# Nanobody design against an ESX-1 secretion-associated protein

The target is an ESX-1 secretion-associated protein from Mycobacteriaceae.

Target sequence: MAVDSGAMLSGMAAAYVAGSAAVQAILDRNGALANKIGGAVRDVESLRCSVASPDEDVIATVDGLQRVAALYLEPGVMSRCGADRLAELVTETVLAAGEVAAERVRGIRAGYFLPESAPVQSE

Starting nanobody, numbered sequentially along the chain: ELQLVESGGGLVQAGGSLTVSCAASGFRFSYRSMGWSRQAPGKERELVAMISTRGDTNYADTVEGRFTISRDNAKNTLYLQMNSLKPEDTAMYYCVAGRVNELVTDLDDIDYWGQGTQVTVSG

The two are predicted to dock like this:
């Protein structure tokens, strides 16, 4: 191996190490953030929140994006309720499940992104 | 934003009656158990009365038979009728809300607290 090649590699290694230290700090910070974002996304997407209507004849399940994942109607509720009343009951129950999901998502965000010294909320 | 705003407190003579009320907003009132807690000067908070989403009520032994909790889901309003008041009923009275679909049986079940209204019973 030529001496000129060795000297050039040594010079590139020195410049790479100096630039590598600065680049590595950025990469480490970006990697830590990406891990937090990935964790939060997984927890939100896997979240399921179920809420029953006050008489427990409708149960709505939503995910962390408040999309309806499941709907249970007790046998007989469709016979007891007119269509308008049933639609209102389902809508209100889905919205109540959304309130729960929003609270849970706020807790997930806080757990991943608040400073170390801040209170941790795990709801 | 979620709010619980109490009103109706004041000064009343022993043996008298008083009604306090709580206006709720920012959440699905009919989907949460509600209650009243109180804190006398120098004492710990205690749960005084609760009412479930279905209207079932429970009271602390110290107030049973004298206090009546009720709710009006159409007006998003909670009430506490206090009769036969005693000087030991003097306290700050707080409107409280439980988590969606959960009963309030002790202070650990409370999700939200109002700012309170002062009730003073002179004897």
């Amino acid at each position: 191996m030529a001496v000129d090649s060795g000297a050039m590699l040594s010079g590139m290694a020195a410049a790479y190490v100096a630039g590598s230290a600065a680049v590595q700090a950025i990469l480490d910070r970006n990697g830590a953030l990406a891990n937090k974002i990935g964790g939060a996304v997984r927890d939100v997407e896997s979240l399921r929140c179920s809420v029953a209507s006050p008489d427990e004849d409708v149960i709505a399940t939503v995910d962390g994006l408040q999309r309806v994942a499941a709907l249970y109607l007790e046998p007989g509720v469709m016979s007891r309720c007119g269509a308008d009343r049933l639609a209102e009951l389902v809508t209100e129950t889905v919205l109540a499940a959304g309130e729960v999901a929003a609270e849970r998502v706020r807790g997930i965000r806080a757990g991943y992104f608040l400073p170390e010294s801040a209170p941790v909320q795990s709801e | 934003e979620l709010q619980l705003v109490e009103s109706g407190g004041g000064l009343v003579q022993a043996g008298g009656s008083l009604t306090v009320s709580c206006a709720a907003s920012g959440f699905r009132f009919s989907y949460r158990s509600m209650g009243w807690s109180r804190q006398a000067p120098g004492k710990e908070r205690e749960l005084v009365a609760m009412i479930s989403t279905r209207g079932d009520t429970n009271y602390a032994d110290t107030v049973e038979g004298r206090f009546t909790i009720s709710r009006d889901n159409a007006k998003n309003t909670l009430y506490l009728q206090m009769n036969s008041l005693k000087p030991e009923d003097t306290a700050m009275y707080y409107c409280v809300a439980g988590r969606v679909n959960e009963l309030v049986t002790d202070l650990d079940d409370i999700d939200y607290w109002g700012q309170g209204t002062q009730v003073t019973v002179s004897g």

All structures and binding effects here are model predictions, and experiments might show something different.

Round 1. Binder Arg54 in CDR2 changes to Val, and Asn101 in CDR3 to Trp. The arginine only grazes target Pro54, while the asparagine hydrogen-bonds to the backbone of target Ala52. Predicted affinity falls, so the starting nanobody remains the working design. The variant has no reliable pose, and the effects of the two replacements cannot be separated.

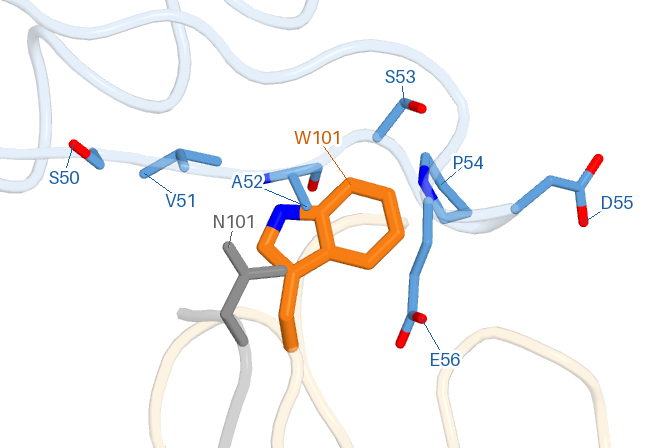
Asn101 to Trp is overlaid on the earlier pose beside target Ser50 through Glu56, with the old side chain gray, the new one orange and target residues blue. Throughout, dashed lines are the polar contacts of just the one model drawn; a bond that most other predictions lack is treated as absent in the text.

Round 2. The replacement is Arg28 to Lys in CDR1. The arginine forms salt bridges with target Glu92 and Glu99, lies against Leu95, Ala96 and Glu99, and makes a backbone hydrogen bond to Glu99. With lysine, predicted affinity falls. Its contacts are uncertain, but the result suggests that a positive charge alone does not reproduce arginine's fit against this helix.

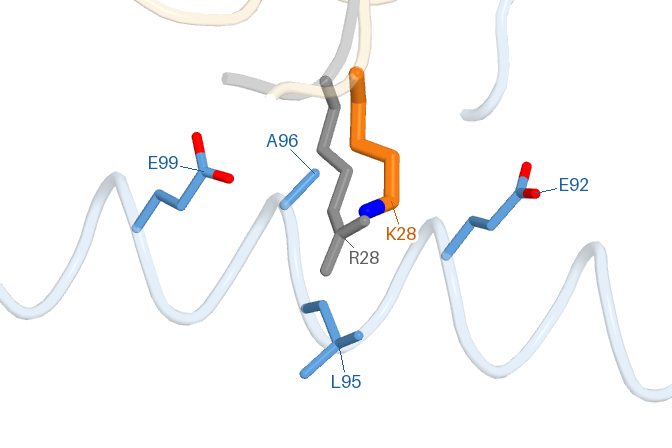
Arg28 to Lys is shown with target Glu92, Leu95, Ala96 and Glu99.

Round 3. Binder Tyr31 in CDR1 changes to Gln. The tyrosine nestles between target Val51, Ser53 and Pro54 and the helical residues Glu92, Thr93 and Ala96, hydrogen-bonding to the side chain and backbone of Thr93. Predicted affinity falls. No dependable pose emerges, but glutamine probably cannot fill the space of the aromatic ring, even though it can form hydrogen bonds.

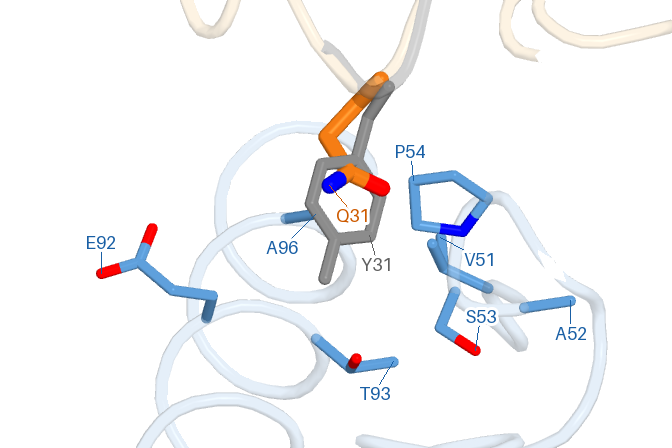
Tyr31 to Gln is overlaid on the earlier pose among target Val51 through Pro54, Glu92, Thr93 and Ala96.

Round 4. Asn101 to Ile replaces the binder side chain that bonds to the backbone of target Ala52. The result is a fall in predicted affinity. The complex is not modelled with confidence, though a plausible cause is that a hydrocarbon side chain offers no hydrogen bond to the target's backbone.

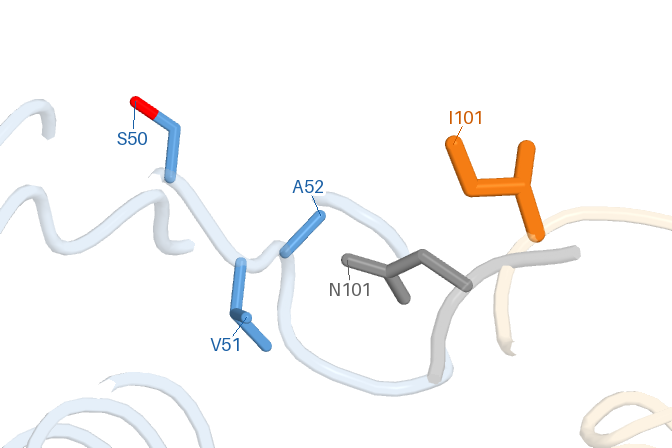
Asn101 to Ile is overlaid on the earlier pose near target Ser50, Val51 and Ala52.

Round 5. Tyr31 to Leu exchanges the binder ring lying between target Pro54 and Thr93 for a branched aliphatic group. Predicted affinity falls, and the new contacts cannot be assigned. Hydrophobicity alone seems insufficient here, as leucine lacks both the flat ring and the hydroxyl.

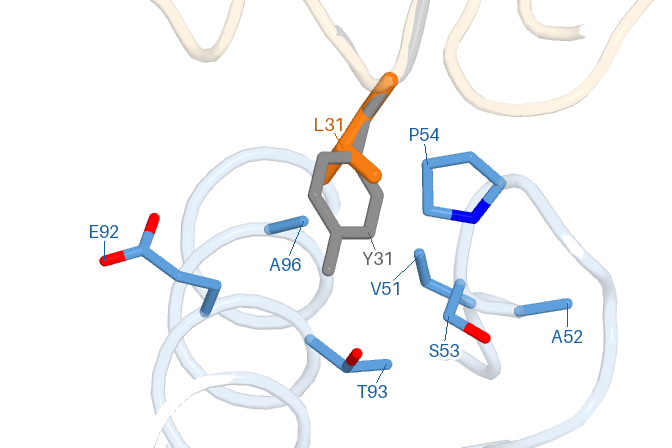
Tyr31 to Leu is overlaid on the earlier pose among target Val51 through Pro54, Glu92, Thr93 and Ala96.

Round 6. Binder Arg54, which just brushes target Pro54, changes to Val on its own. Predicted affinity falls, with no trustworthy pose for the variant. So slight an original contact does not explain the loss, but the result shows that tryptophan need not be the sole cause in round 1.

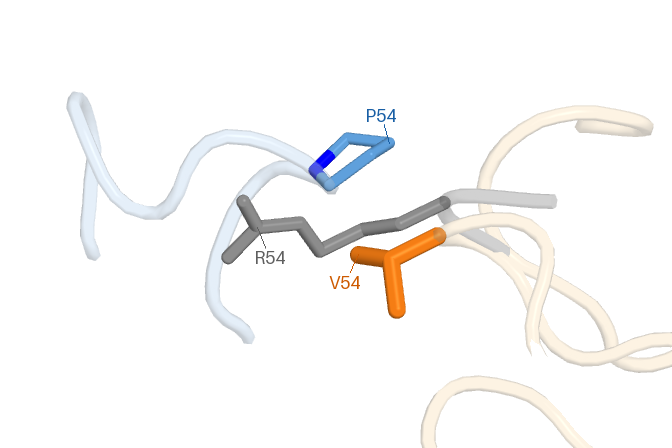
Arg54 to Val is shown beside target Pro54.

Round 7. Tyr31 to Val and Arg32 to Ser come together in CDR1. The tyrosine spans the target surface from Pro54 to Thr93, and the arginine forms salt bridges with target Glu99 and Glu103. For the pair, predicted affinity falls and the placement is uncertain. Lost packing, lost charge pairing or both could be responsible.

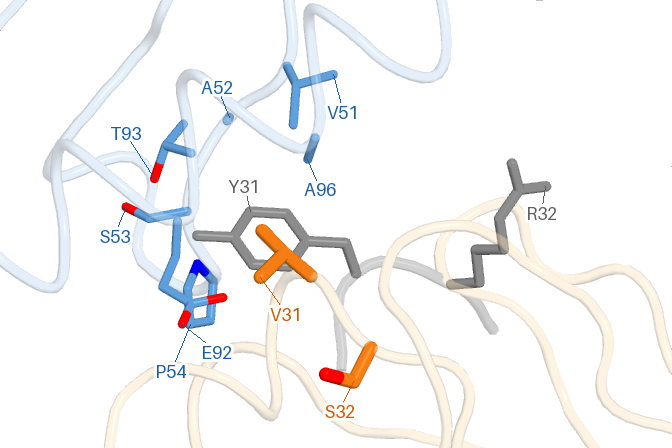
Tyr31 to Val and Arg32 to Ser are shown with target Val51 through Pro54, Glu92, Thr93 and Ala96.

Round 8. The binder receives Arg28 to Thr and, in CDR3, Val100 to Thr. The arginine pairs with target Glu92 and Glu99, while the valine rests against the target's Val51 and Val100. Predicted affinity rises, and this variant becomes the working design. Thr28 keeps the backbone hydrogen bond to Glu99 and adds one through its side chain, while Thr100 only skims target Ser50. The pose shifts, bringing binder Tyr31 against target Ala52 and letting binder Thr53 bond to the backbone of target Pro54. Binder Arg99 comes close to target Arg104, and binder Arg32 loses its bridge to Glu99. The gain may come from this new seating, but neither replacement can be credited alone.

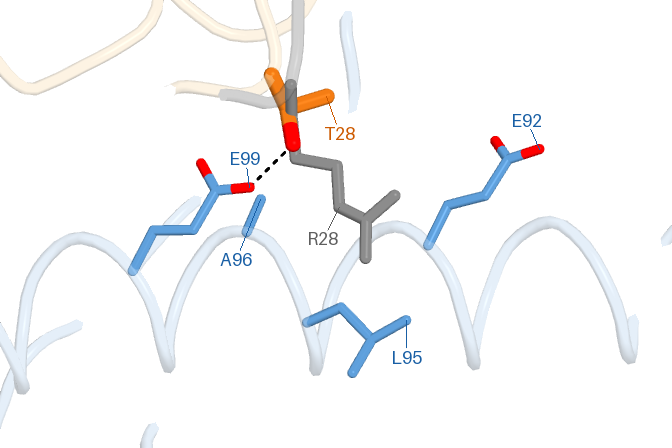
Arg28 to Thr is shown with target Glu92, Leu95, Ala96 and Glu99.

Round 9. Binder Tyr31 changes to Arg. In the working design, the tyrosine contacts target Val51 through Pro54, Glu92, Thr93 and Ala96, and still hydrogen-bonds to Thr93. Predicted affinity falls sharply. There is no reliable pose to inspect, but a flexible, charged side chain is probably a poor substitute for a closely packed ring.

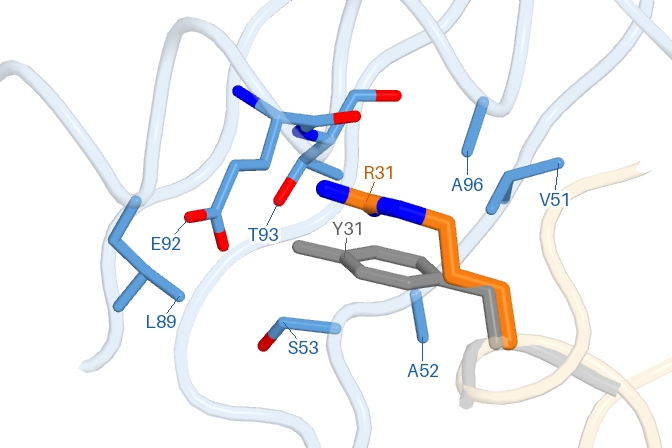
Tyr31 to Arg is overlaid on the earlier pose near target Val51 through Ser53, Leu89, Glu92, Thr93 and Ala96.

Round 10. The binder replacements are Arg32 to Gly and Arg54 to Leu. Arg32 forms a salt bridge with target Glu103, and in the shifted pose Arg54 forms one with target Glu56. A large fall in predicted affinity follows, and the binder cannot be placed confidently. Removing both partners for these acidic residues is a likely cause, and glycine may also loosen CDR1.

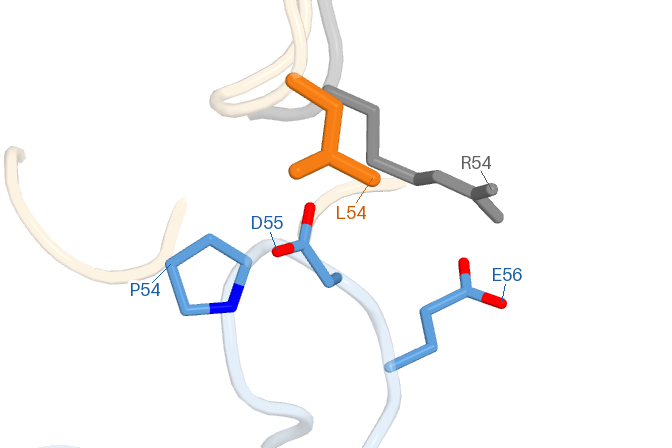
Arg54 to Leu is overlaid on the earlier pose beside target Pro54, Asp55 and Glu56.

Round 11. Thr28 to Asn is combined with Arg54 to Leu in the binder. The threonine hydrogen-bonds to target Glu99, and the arginine pairs with target Glu56. Predicted affinity falls steeply, leaving the new contacts unresolved. Suspicion rests on Arg54 to Leu because it is shared with round 10, although neither round isolates it.

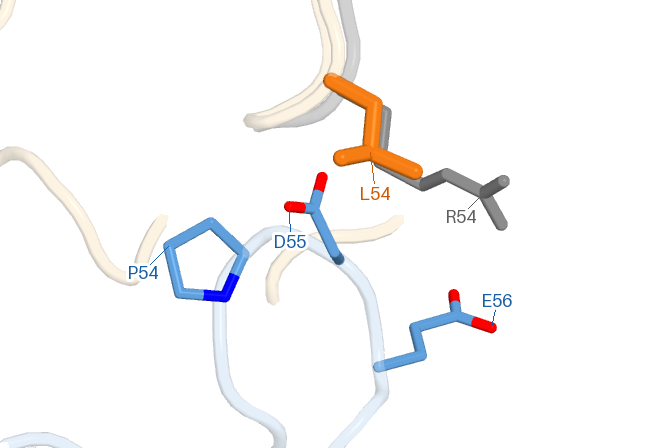
Target Pro54, Asp55 and Glu56 are drawn with Arg54 to Leu, overlaid on the earlier pose.

Round 12. CDR1 receives Ser30 to Ile and Tyr31 to Thr. The serine makes glancing contact with target Pro54, whereas the tyrosine lies against both that loop and the helix around Thr93. Predicted affinity falls by a wide margin. No convincing pose is found. Loss of the ring would fit the earlier Tyr31 results, but isoleucine may contribute too.

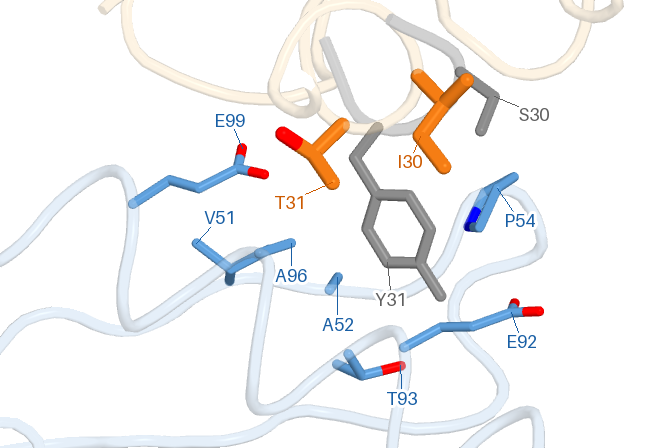
Tyr31 to Thr and Ser30 to Ile are shown with target Val51, Ala52, Pro54, Glu92, Thr93, Ala96 and Glu99.

Round 13. Asn101 to Gln lengthens a binder side chain that now hydrogen-bonds to target Glu56. Predicted affinity is about unchanged, and the working design keeps asparagine. Glutamine lies against target Val51 and Ala52 and bonds to the Ala52 backbone. As the pose shifts, binder Thr28 gains packing with target Ala96 and Glu99, and binder Asp111 with target Glu103. These gains may be offset by the loss of the binder's Arg32 salt bridge and Thr53 hydrogen bond.

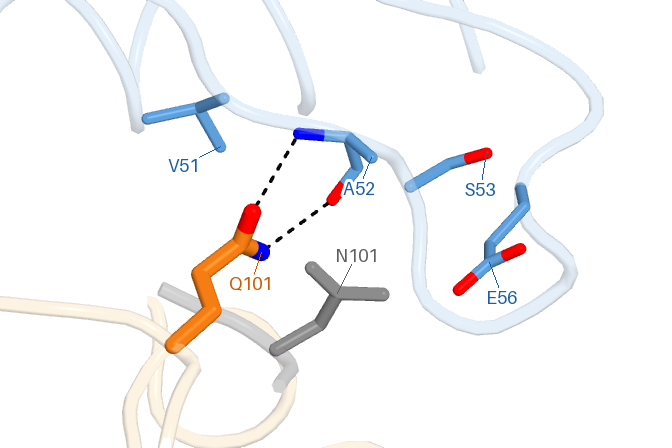
Asn101 to Gln is shown with target Val51, Ala52, Ser53 and Glu56.

Round 14. Binder Arg99 in CDR3 changes to Tyr. The arginine rests against target Val100 and Arg104, which puts like charges close together. Predicted affinity rises, and the replacement joins the working design. Tyrosine contacts the same target residues, so it probably helps by preserving the packing while removing the repulsion. Elsewhere, binder Tyr31 gains a hydrogen bond to target Glu92, and binder Thr53 loses its bond to target Pro54.

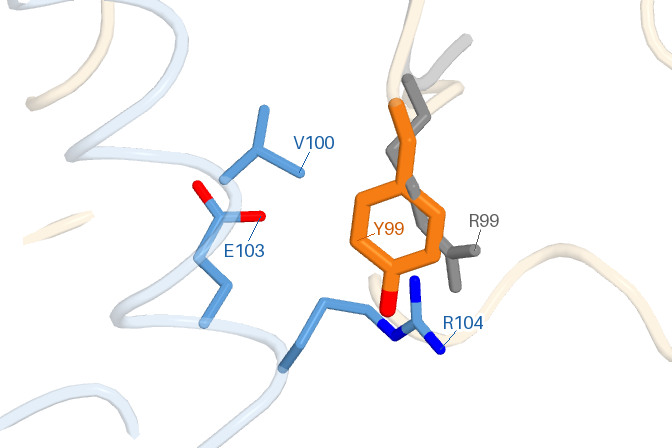
Arg99 to Tyr is shown with target Val100, Glu103 and Arg104.

Round 15. Binder Asn101, hydrogen-bonded to target Glu56, changes to His. Predicted affinity holds roughly steady, so the replacement is not carried forward. Histidine keeps the bond and adds packing against target Ala52 and Glu56. The position appears to accept several polar side chains without rewarding extra contact.

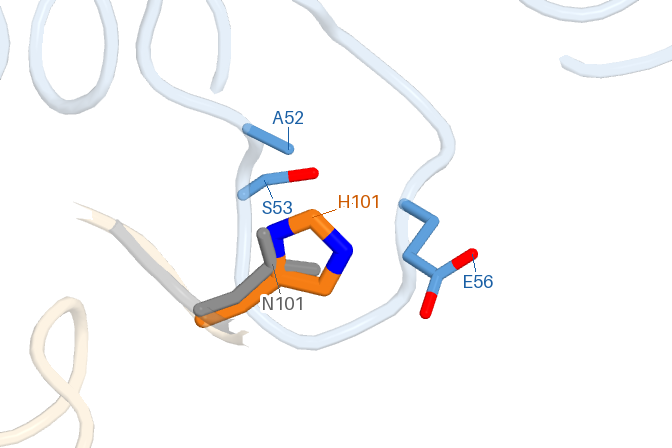
Asn101 to His is shown with target Ala52, Ser53 and Glu56.

Round 16. The replacement is Tyr112 to Asn in CDR3, where the tyrosine currently leans on Ser122 near the end of the target chain. Predicted affinity rises, and the working design takes the asparagine. It hydrogen-bonds to target Glu103, as Tyr112 does in the starting pose. The shorter polar side chain may suit this helix better in the binder's present orientation.

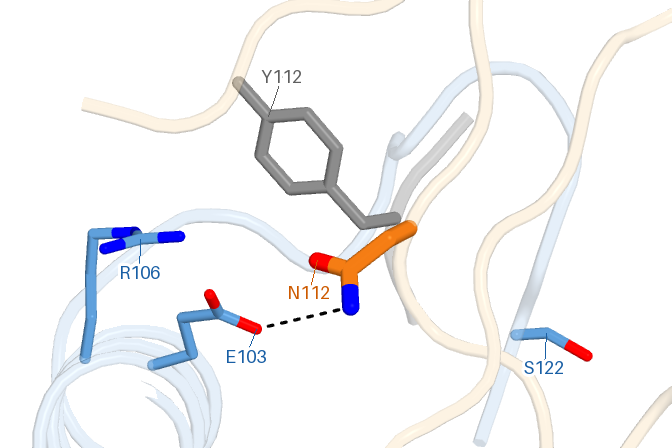
Tyr112 to Asn is shown with target Glu103, Arg106 and Ser122.

Round 17. Leu107 to Gln alters a CDR3 residue with no persistent target contact. There is little change in predicted affinity, and leucine stays. Glutamine finds no lasting partner either, which probably explains the indifference.

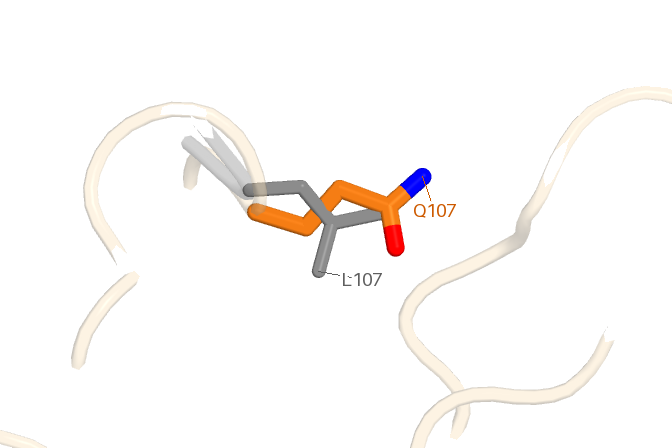
Leu107 to Gln is shown with no target residue near enough to draw.

The best design overall is the working design from round 16, carrying Arg28 to Thr, Arg99 to Tyr, Val100 to Thr and Tyr112 to Asn. Its predicted affinity is far above that of the starting nanobody, and its interface is modelled with moderate confidence.

Final sequence: ELQLVESGGGLVQAGGSLTVSCAASGFTFSYRSMGWSRQAPGKERELVAMISTRGDTNYADTVEGRFTISRDNAKNTLYLQMNSLKPEDTAMYYCVAGYTNELVTDLDDIDNWGQGTQVTVSG

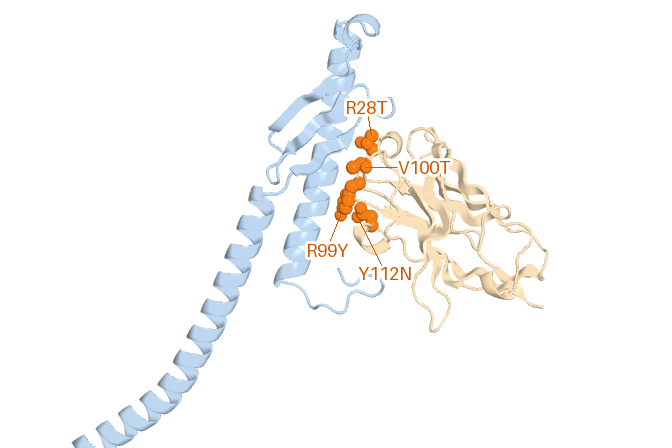
The final complex shows the target in pale blue and the binder in pale orange, with side chains that differ from the start as orange spheres.

The predictions favor an interface built around binder Tyr31, whose ring fits between the target's Pro54 loop and the helix at Glu92, Thr93 and Ala96, with its hydroxyl making hydrogen bonds. Around it, the target's acidic residues take positive or polar partners from the binder: Arg54 and Asn101 for Glu56, Arg32 and Asn112 for Glu103, and Thr28 for Glu99. Thr28 is supported only together with Thr100, and Arg32 is never replaced alone. Binder position 101 also tolerates glutamine or histidine, while position 99 favors an uncharged aromatic ring against target Val100 and Arg104.

The same predictions argue against trading binder Tyr31 for an aliphatic, amide or positively charged side chain, putting aliphatic residues at binder positions 54 or 101, and placing a positive charge beside target Arg104.